Student: What surface does this nanobody cover on its target, a TOBE domain-containing protein from Hyphomicrobiales?

Target: MGEANFLPAKVSRTAGDEAEVETALGRAVLPAAAFVSGSPVDGQAVTLCIRPEHFRSAQADEPTVSLGRGRITGSAFFGTHHRCHVAADGMVLTAHLPQTETPDVGAELDLRLTADSIVVLQDGAGV

Starting nanobody: QVQLQESGGGLVQAGGSLRLSCAASGNISSIIMMGWYRQAPGKEREFVAAIVLESLTTYADSVKGRFTISRDNAKNTVYLQMNSLKPEDTAVYYCASNNPAYWGQGTQVTVSS

Structure prediction before any mutation:
């Protein structure tokens, strides 16, 4: 499914209107508002839902959150964008890069998003 | 930005059914999740149901088996089918999209015994 990423995570810390989560990519700080069914809970297993087209470059003018770095393992050109597979610690994510980029297999990619591009599903989500 | 408009609320007897609608407009390509939350007088707003990435559904335990969320992608509209309604389902129901968290104005559902 090239249209969605489901990234397992665990809430490692809650503070105010934010929560820190741990994923295969490392730690990231997310707004509590991203949590769909309720406030974040320390130790809770959750899933981050991310569209491949919402990843941003490090040069973006808007504030972004880094989920961590992964390595490009494959790339295909789809006319308007490159669809890339990015591996990290035993998992693979799909990211769309602009057609103006030249994704190199083997290069590292900092996986960044605006905080409002991440949705967190808590335990009990259906499929 | 995203605008959300709810409809379909009303008065219904216990055991009855209602269907709520939430139409989204504006920058709809940014939407990852649409969902329903409710707030009864004197209580905190609580989660009811959500649909994520056009197909993944999740429900609060109190409504599982009675409520069904669905989406019509062509209309950018989410529905909440509410069956076997109980007096404790009485609340204002809000449609929301999280991140940015956009909220509709709410629609009243009243379930009489």
């Amino acid at each position: 499914m090239g249209e969605a990423n489901f990234l397992p995570a665990k809430v490692s810390r809650t503070a105010g209107d934010e929560a820190e989560v741990e994923t295969a990519l490392g730690r990231a700080v997310l707004p509590a508002a991203a949590f769909v069914s309720g406030s974040p809970v320390d130790g809770q297993a959750v899933t981050l839902c991310i569209r491949p087209e919402h990843f941003r470059s490090a040069q973006a003018d808007e504030p972004t959150v880094s989920l961590g770095r992964g390595r490009i393992t494959g790339s295909a050109f789809f006319g308007t964008h490159h669809r890339c597979h990015v591996a990290a610690d035993g998992m693979v994510l799909t990211a769309h890069l602009p057609q103006t980029e030249t994704p190199d297999v083997g290069a590292e990619l900092d996986l960044r998003l605006t905080a409002d591009s991440i949705v967190v599903l808590q335990d009990g989500a259906g499929v | 930005q995203v605008q959300l408009q709810e409809s379909g609320g009303g008065l219904v007897q216990a055991g009855g059914s209602l269907r709520l609608s939430c139409a989204a407009s504006g920058n709809i390509s940014s939407i990852i999740m649409m969902g329903w939350y409710r707030q009864a007088p004197g209580k905190e707003r609580e989660f009811v149901a959500a649909i994520v990435l056009e197909s993944l559904t999740t429900y609060a335990d109190s409504v599982k088996g009675r409520f069904t969320i669905s989406r019509d992608n062509a209309k950018n509209t989410v529905y909440l089918q509410m069956n076997s309604l109980k007096p404790e389902d009485t609340a204002v129901y809000y449609c929301a999209s999280n991140n940015p968290a956009y909220w509709g104005q709410g629609t009243q559902v009243t379930v009489s015994s």

Tutor: It covers a hydrophobic patch on the target's strands, made of F6, C49, V119 and L121, along with loop residues such as V36 and R51 and helical residues such as A33, A34 and D116. Numbering is sequential along each chain, not an antibody scheme. All structures and binding effects here come from evaluating computed models, with nothing measured.

Student: What happens in the opening round, with L56P in CDR2?

Tutor: Predicted affinity falls sharply. L56 rests against target F6, L121 and V127, and with proline no reliable binding pose emerges. Proline probably both shortens the hydrophobic reach and constrains the loop. The starting design remains our baseline, which changes only when a variant ranks higher.

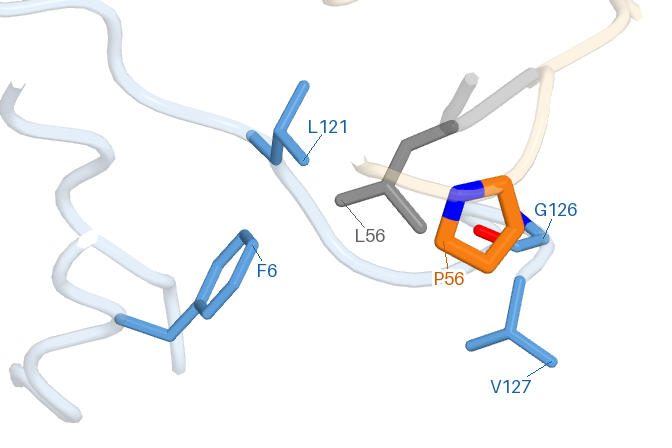
L56P laid onto the earlier pose near target F6, L121 and V127, with the old side chain gray, the new one orange and target residues blue. In every panel, a dashed line is a polar contact in that particular model; only those that persist from model to model count as bonds in the text.

Student: And L53V, in the same loop?

Tutor: It ranks lower. L53 touches target A4, F6, C49 and R51, while valine keeps only A4 and F6. Binder R71 picks up target M1, but contacts with target S117 and V119 are lost elsewhere. Leucine's extra length seems to help seat the nanobody.

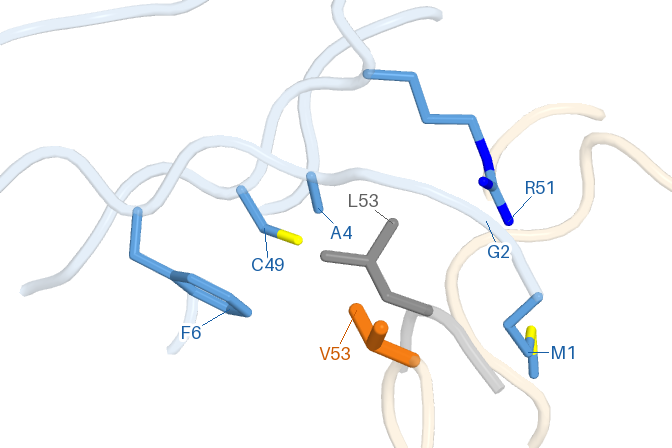
L53V beside target A4, F6, C49 and R51.

Student: What about L53R?

Tutor: That is predicted to weaken binding greatly, and the nanobody can no longer be placed with confidence. A positive charge likely suits neither leucine's hydrophobic surroundings nor the neighboring target R51.

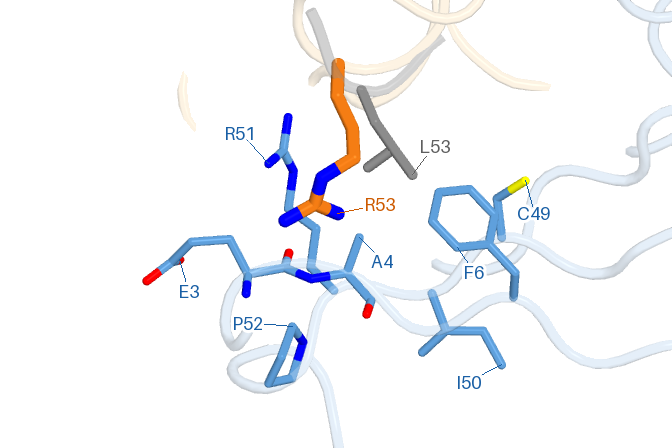
L53R laid onto the earlier pose near target A4, F6, C49 and R51.

Student: How do I32V and M33V fare together in CDR1?

Tutor: They score below the baseline. Residue 32 keeps target V119 but trades H54, S117 and I118 for C49 and R51, while residue 33 still meets target V36 and V119. Binder V52 and L53 lose contacts with the strands, suggesting a shifted fit. This round cannot separate the two mutations.

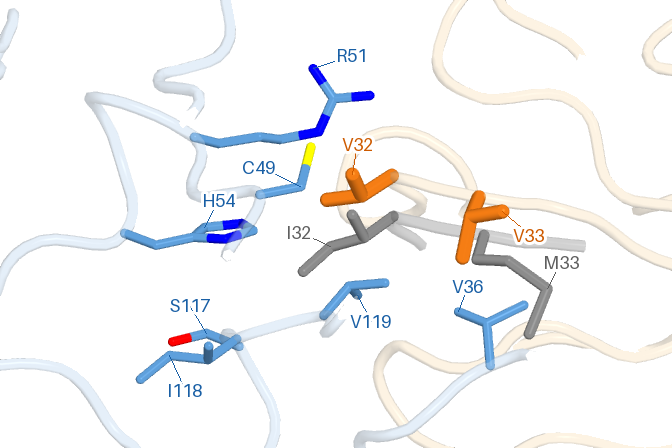
I32V and M33V with target V36, C49, R51 and V119.

Student: What about T58E in CDR2 with A101S in CDR3?

Tutor: The pair ranks far lower. T58 lies against target A125, A101 has no steady partner, and the variant has no dependable pose. Glutamate may be awkward at that edge, but either change could be responsible.

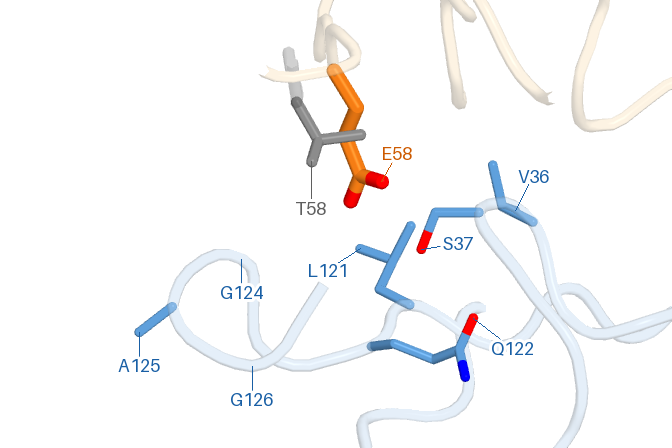
T58E near target L121, G124 and A125.

Student: What does N99S do in CDR3?

Tutor: It is predicted to strengthen binding and joins the baseline. N99 sits against target A33, A34 and D116, whereas serine only grazes A34 and the stretch from A115 to I118. Binder L53 also loses target C49, so the contacts don't explain the gain.

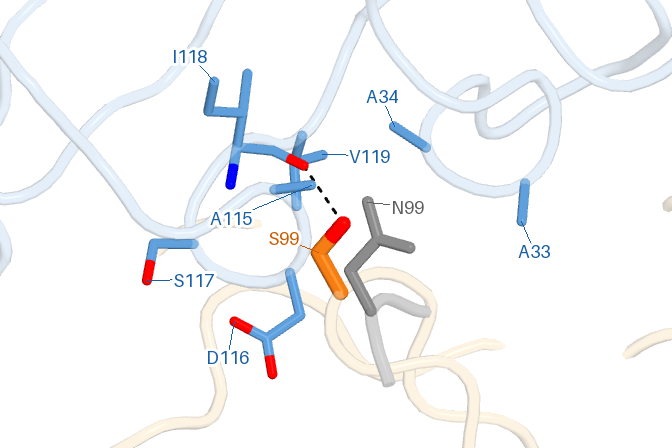
N99S beside target A33, A34 and D116.

Student: Suppose I32Y and N98L are added to that.

Tutor: They are predicted to destabilize the complex severely. In the baseline, I32 meets target H54, S117 and V119, and N98 hydrogen-bonds to the backbone of target A33. The variant has no trustworthy pose. Crowding by tyrosine or loss of that hydrogen bond could be the cause.

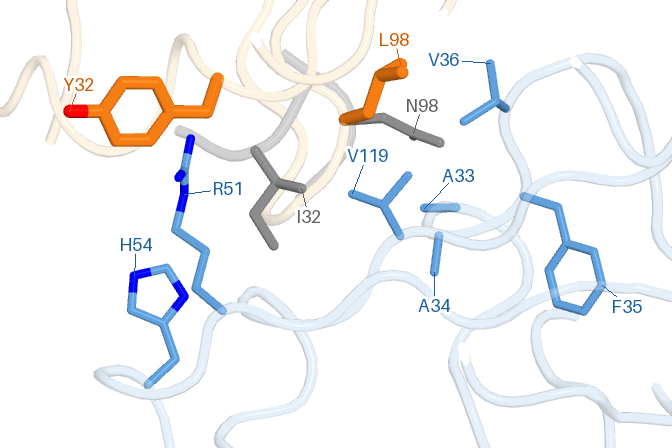
I32Y and N98L laid onto the earlier pose near target A33, H54 and V119.

Student: How does L53Q compare?

Tutor: It scores far below the baseline. Leucine's contacts with target A4, F6 and R51 give way to an uncertain pose. Glutamine is uncharged and similar in size, so alongside valine and arginine it suggests that this site needs both reach and a nonpolar tip.

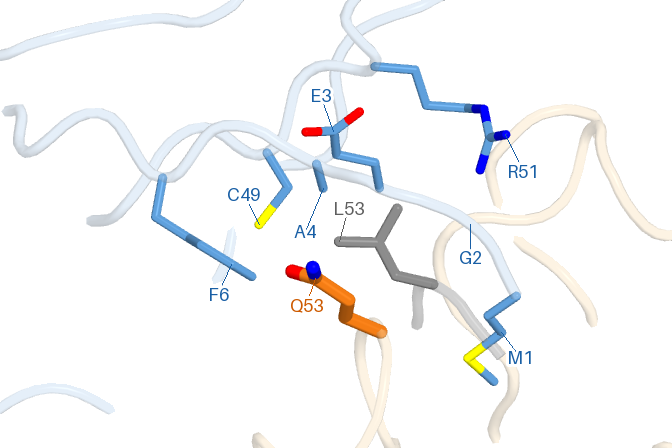
L53Q with target A4, F6 and R51.

Student: And I32V by itself?

Tutor: Predicted affinity rises, so V32 is carried forward with S99. Valine keeps target S117 and V119 and lets go of H54, perhaps fitting a tight space more comfortably. That casts suspicion on M33V in the earlier pair, although residue 99 also differs between those rounds.

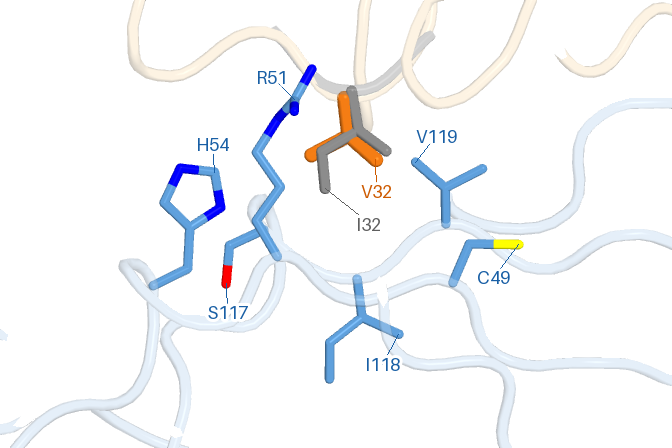
I32V beside target H54, S117 and V119.

Student: What comes of T58R?

Tutor: It ranks lower. Threonine only brushes target L121, while arginine lies against L121 and D123. Added contact need not help: confining a long, charged side chain beside a hydrophobic residue may cost more than it returns.

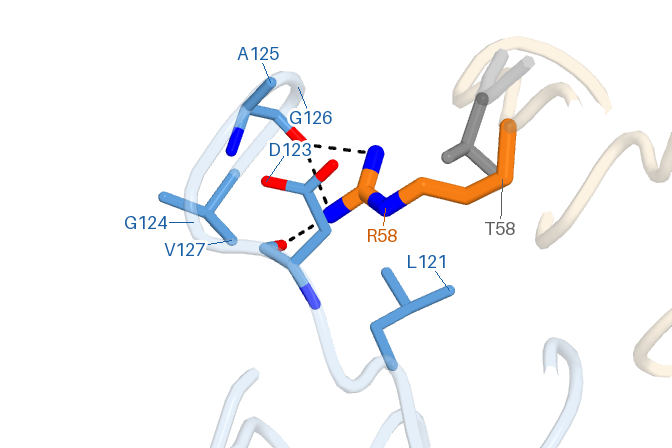
T58R near target L121 and D123.

Student: What if L53V is paired with Y59W?

Tutor: Predicted affinity drops steeply. L53 fits against target A4, F6, C49 and R51, but valine loses F6 and only skims the rest. Y59 has no steady partner, and tryptophan just reaches target G124 and G126, while binder L56 gains target V127. Valine already ranks lower alone, and tryptophan's share is unclear.

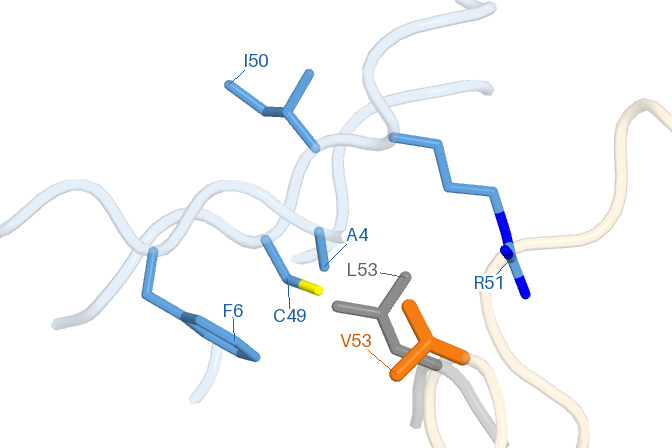
L53V with target A4, F6, C49 and R51.

Student: What about S99N, restoring the asparagine?

Tutor: It ranks about level, so S99 stays. Both residues meet target A33 and A34, and asparagine adds contact with D116 and hydrogen bonds to the A115 and D116 backbone. Those bonds may merely repay the cost of shedding water. Serine's earlier advantage doesn't recur with V32 present, so it may depend on context.

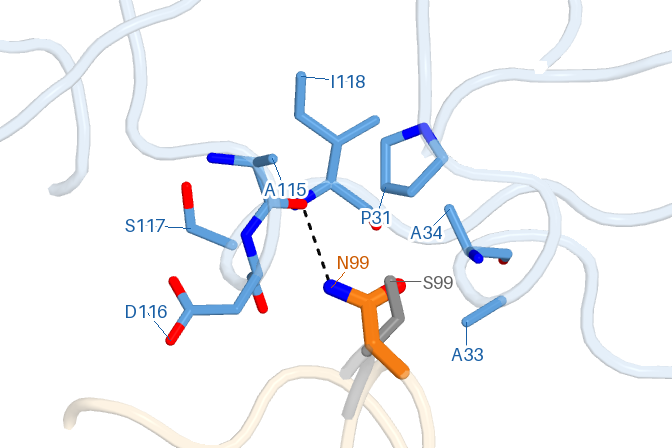
S99N beside target A33, A34, A115 and D116.

Student: And T58W?

Tutor: It is predicted to weaken binding drastically. Threonine's light touch on target L121 is replaced by no convincing pose at all. Taken with arginine, this hints that large side chains fit poorly here.

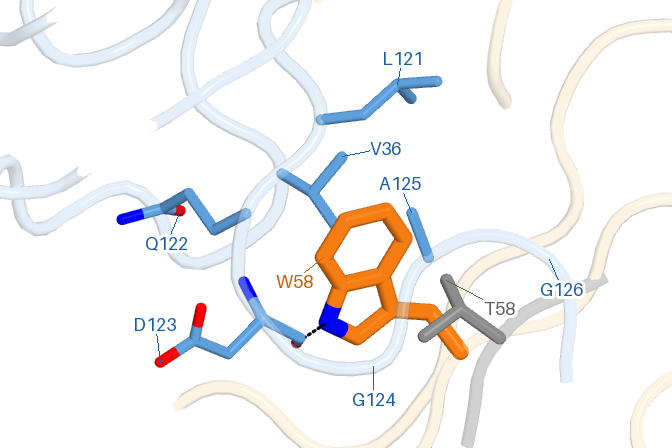
T58W near target L121, D123 and A125.

Student: Does S29N in CDR1 change anything?

Tutor: Predicted affinity holds about steady, and S29 stays. Either residue hydrogen-bonds to target H54 through its own backbone, which is probably why the side chain matters little.

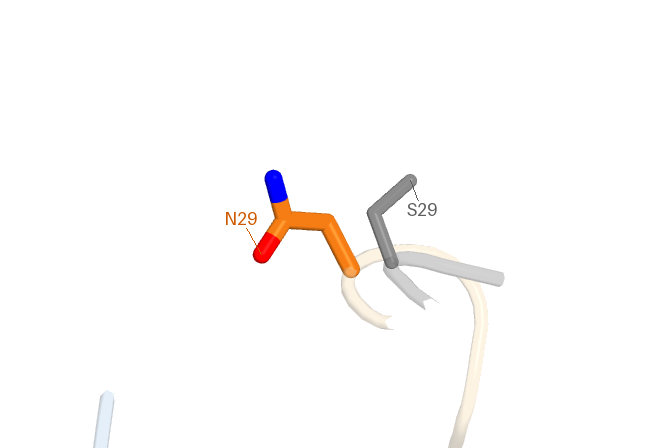
S29N, with no target residue close enough to be drawn.

Student: What does N98L do alone?

Tutor: It scores about the same as the baseline and isn't kept. Asparagine grazes target D116, whereas leucine settles against target A34, V36 and V119. Elsewhere, hydrogen bonds to target R51 and S117 appear, while one to H54 and some packing disappear, so the changes may cancel. This points toward tyrosine as the trouble in the I32Y and N98L round.

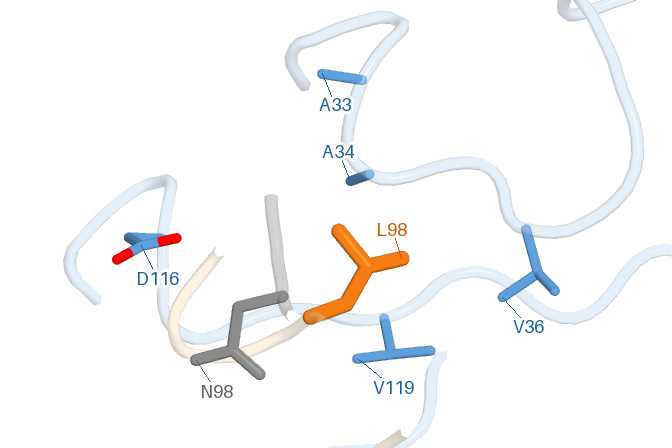
N98L with target A34, V36, D116 and V119.

Student: How about V32I with T58K?

Tutor: That combination ranks far lower. Isoleucine adds target H54 and I118 to valine's S117 and V119, and lysine swaps a faint contact with target L121 for faint ones with A125 and V127. Both may contribute, since one undoes a favorable mutation and the other resembles T58R.

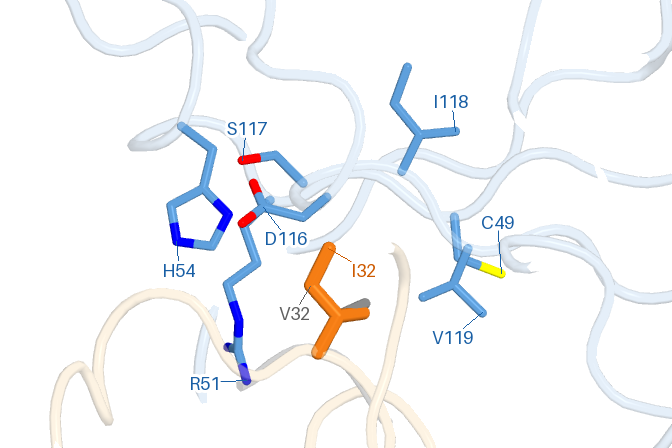
V32I beside target H54, S117, I118 and V119.

Student: And Y59H?

Tutor: The ranking is essentially unchanged, so Y59 remains. Neither ring makes lasting contact with the target, which fits a position outside the core interface.

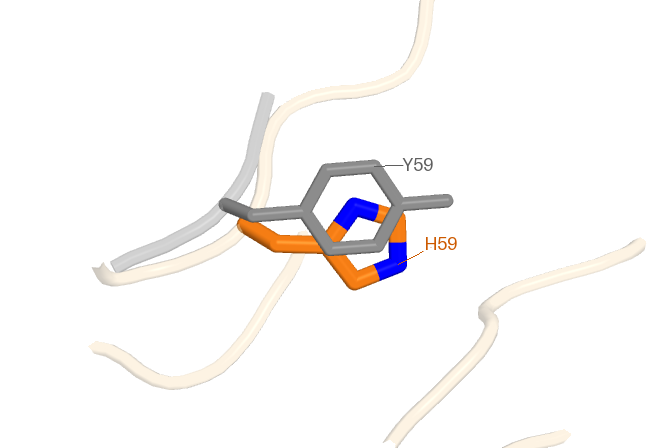
Y59H, with no target residue near enough to be drawn.

Student: What happens with P100K and A101S in CDR3?

Tutor: They are predicted to stabilize the complex, and both are kept. P100 rests on target D116, while lysine lies against target A33 and hydrogen-bonds to the backbone of target F35. Residue 101 has no steady contact either way. The new bond and a less constrained loop are plausible reasons, but neither mutation is tested alone.

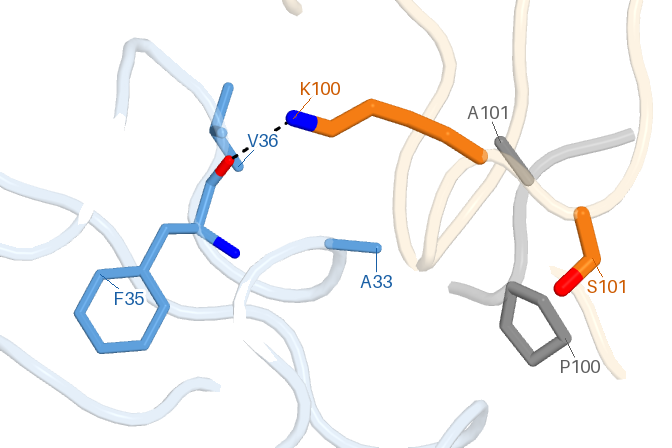
P100K and A101S near target A33, F35 and V36, with the old binder laid onto the new pose.

Student: And A50S in CDR2 with S99Y?

Tutor: They score far below the baseline. A50 lightly touches target V36 and S99 sits against target A33 and A34, but the variant finds no reliable pose. Tyrosine may crowd that helix, or serine may sit poorly by the valine, and this round can't tell which.

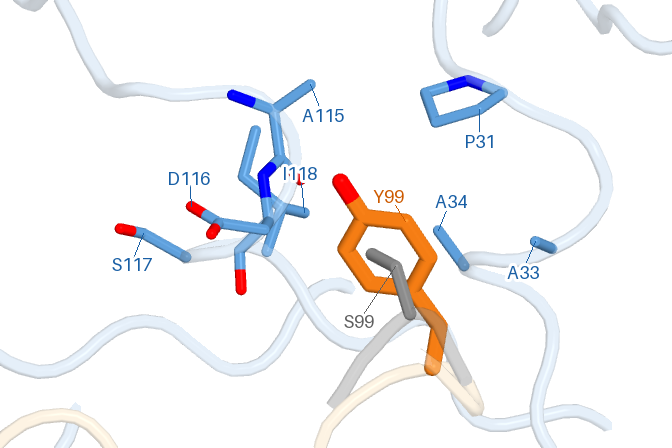
S99Y near target A33, A34 and D116.

Student: Which design comes out best overall?

Tutor: The one carrying I32V, N99S, P100K and A101S. It ranks far higher than the start, and its interface is predicted with confidence.

Its sequence: QVQLQESGGGLVQAGGSLRLSCAASGNISSIVMMGWYRQAPGKEREFVAAIVLESLTTYADSVKGRFTISRDNAKNTVYLQMNSLKPEDTAVYYCASNSKSYWGQGTQVTVSS

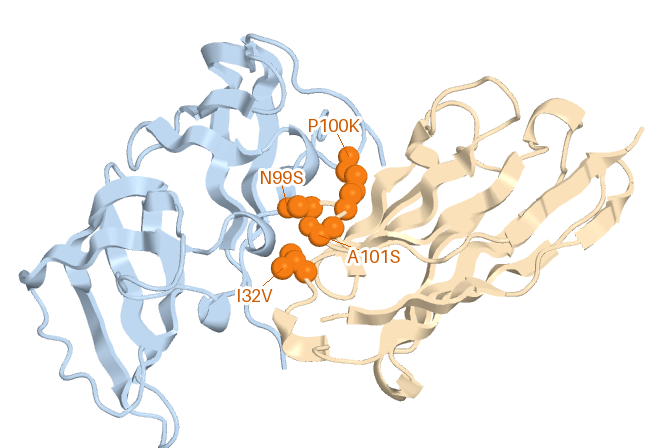
The whole final complex, with the target pale blue, the binder pale orange and side chains that differ from the start as orange spheres.

Student: So what does this target want from a binder?

Tutor: The predictions favor a nonpolar center, with binder V52, L53 and L56 covering target F6, C49, V119 and L121. Leucine outranks every replacement tried at 53, and a compact valine suits 32, against target S117 and V119. Binder M33 and F47 pack against target V36, whose backbone hydrogen-bonds to binder Y37.

Polar contacts surround that center. Binder E54 forms a salt bridge with target R51, and the backbones of binder I31 and S29 bond to target R51 and H54. I31, Y37, F47, V52 and E54 are never varied, so their value is inferred from structure alone. In CDR3, the favored arrangement has N98 bonding to the target D116 backbone, a small residue at 99 against target A33 and A34, and K100, accompanied by S101, reaching the target F35 backbone.

The predictions disfavor proline at 56, shorter, polar or charged residues at 53, and bulky or charged replacements for T58. Aromatic rings at 32 and 99 also look risky, though that evidence comes only from paired mutations.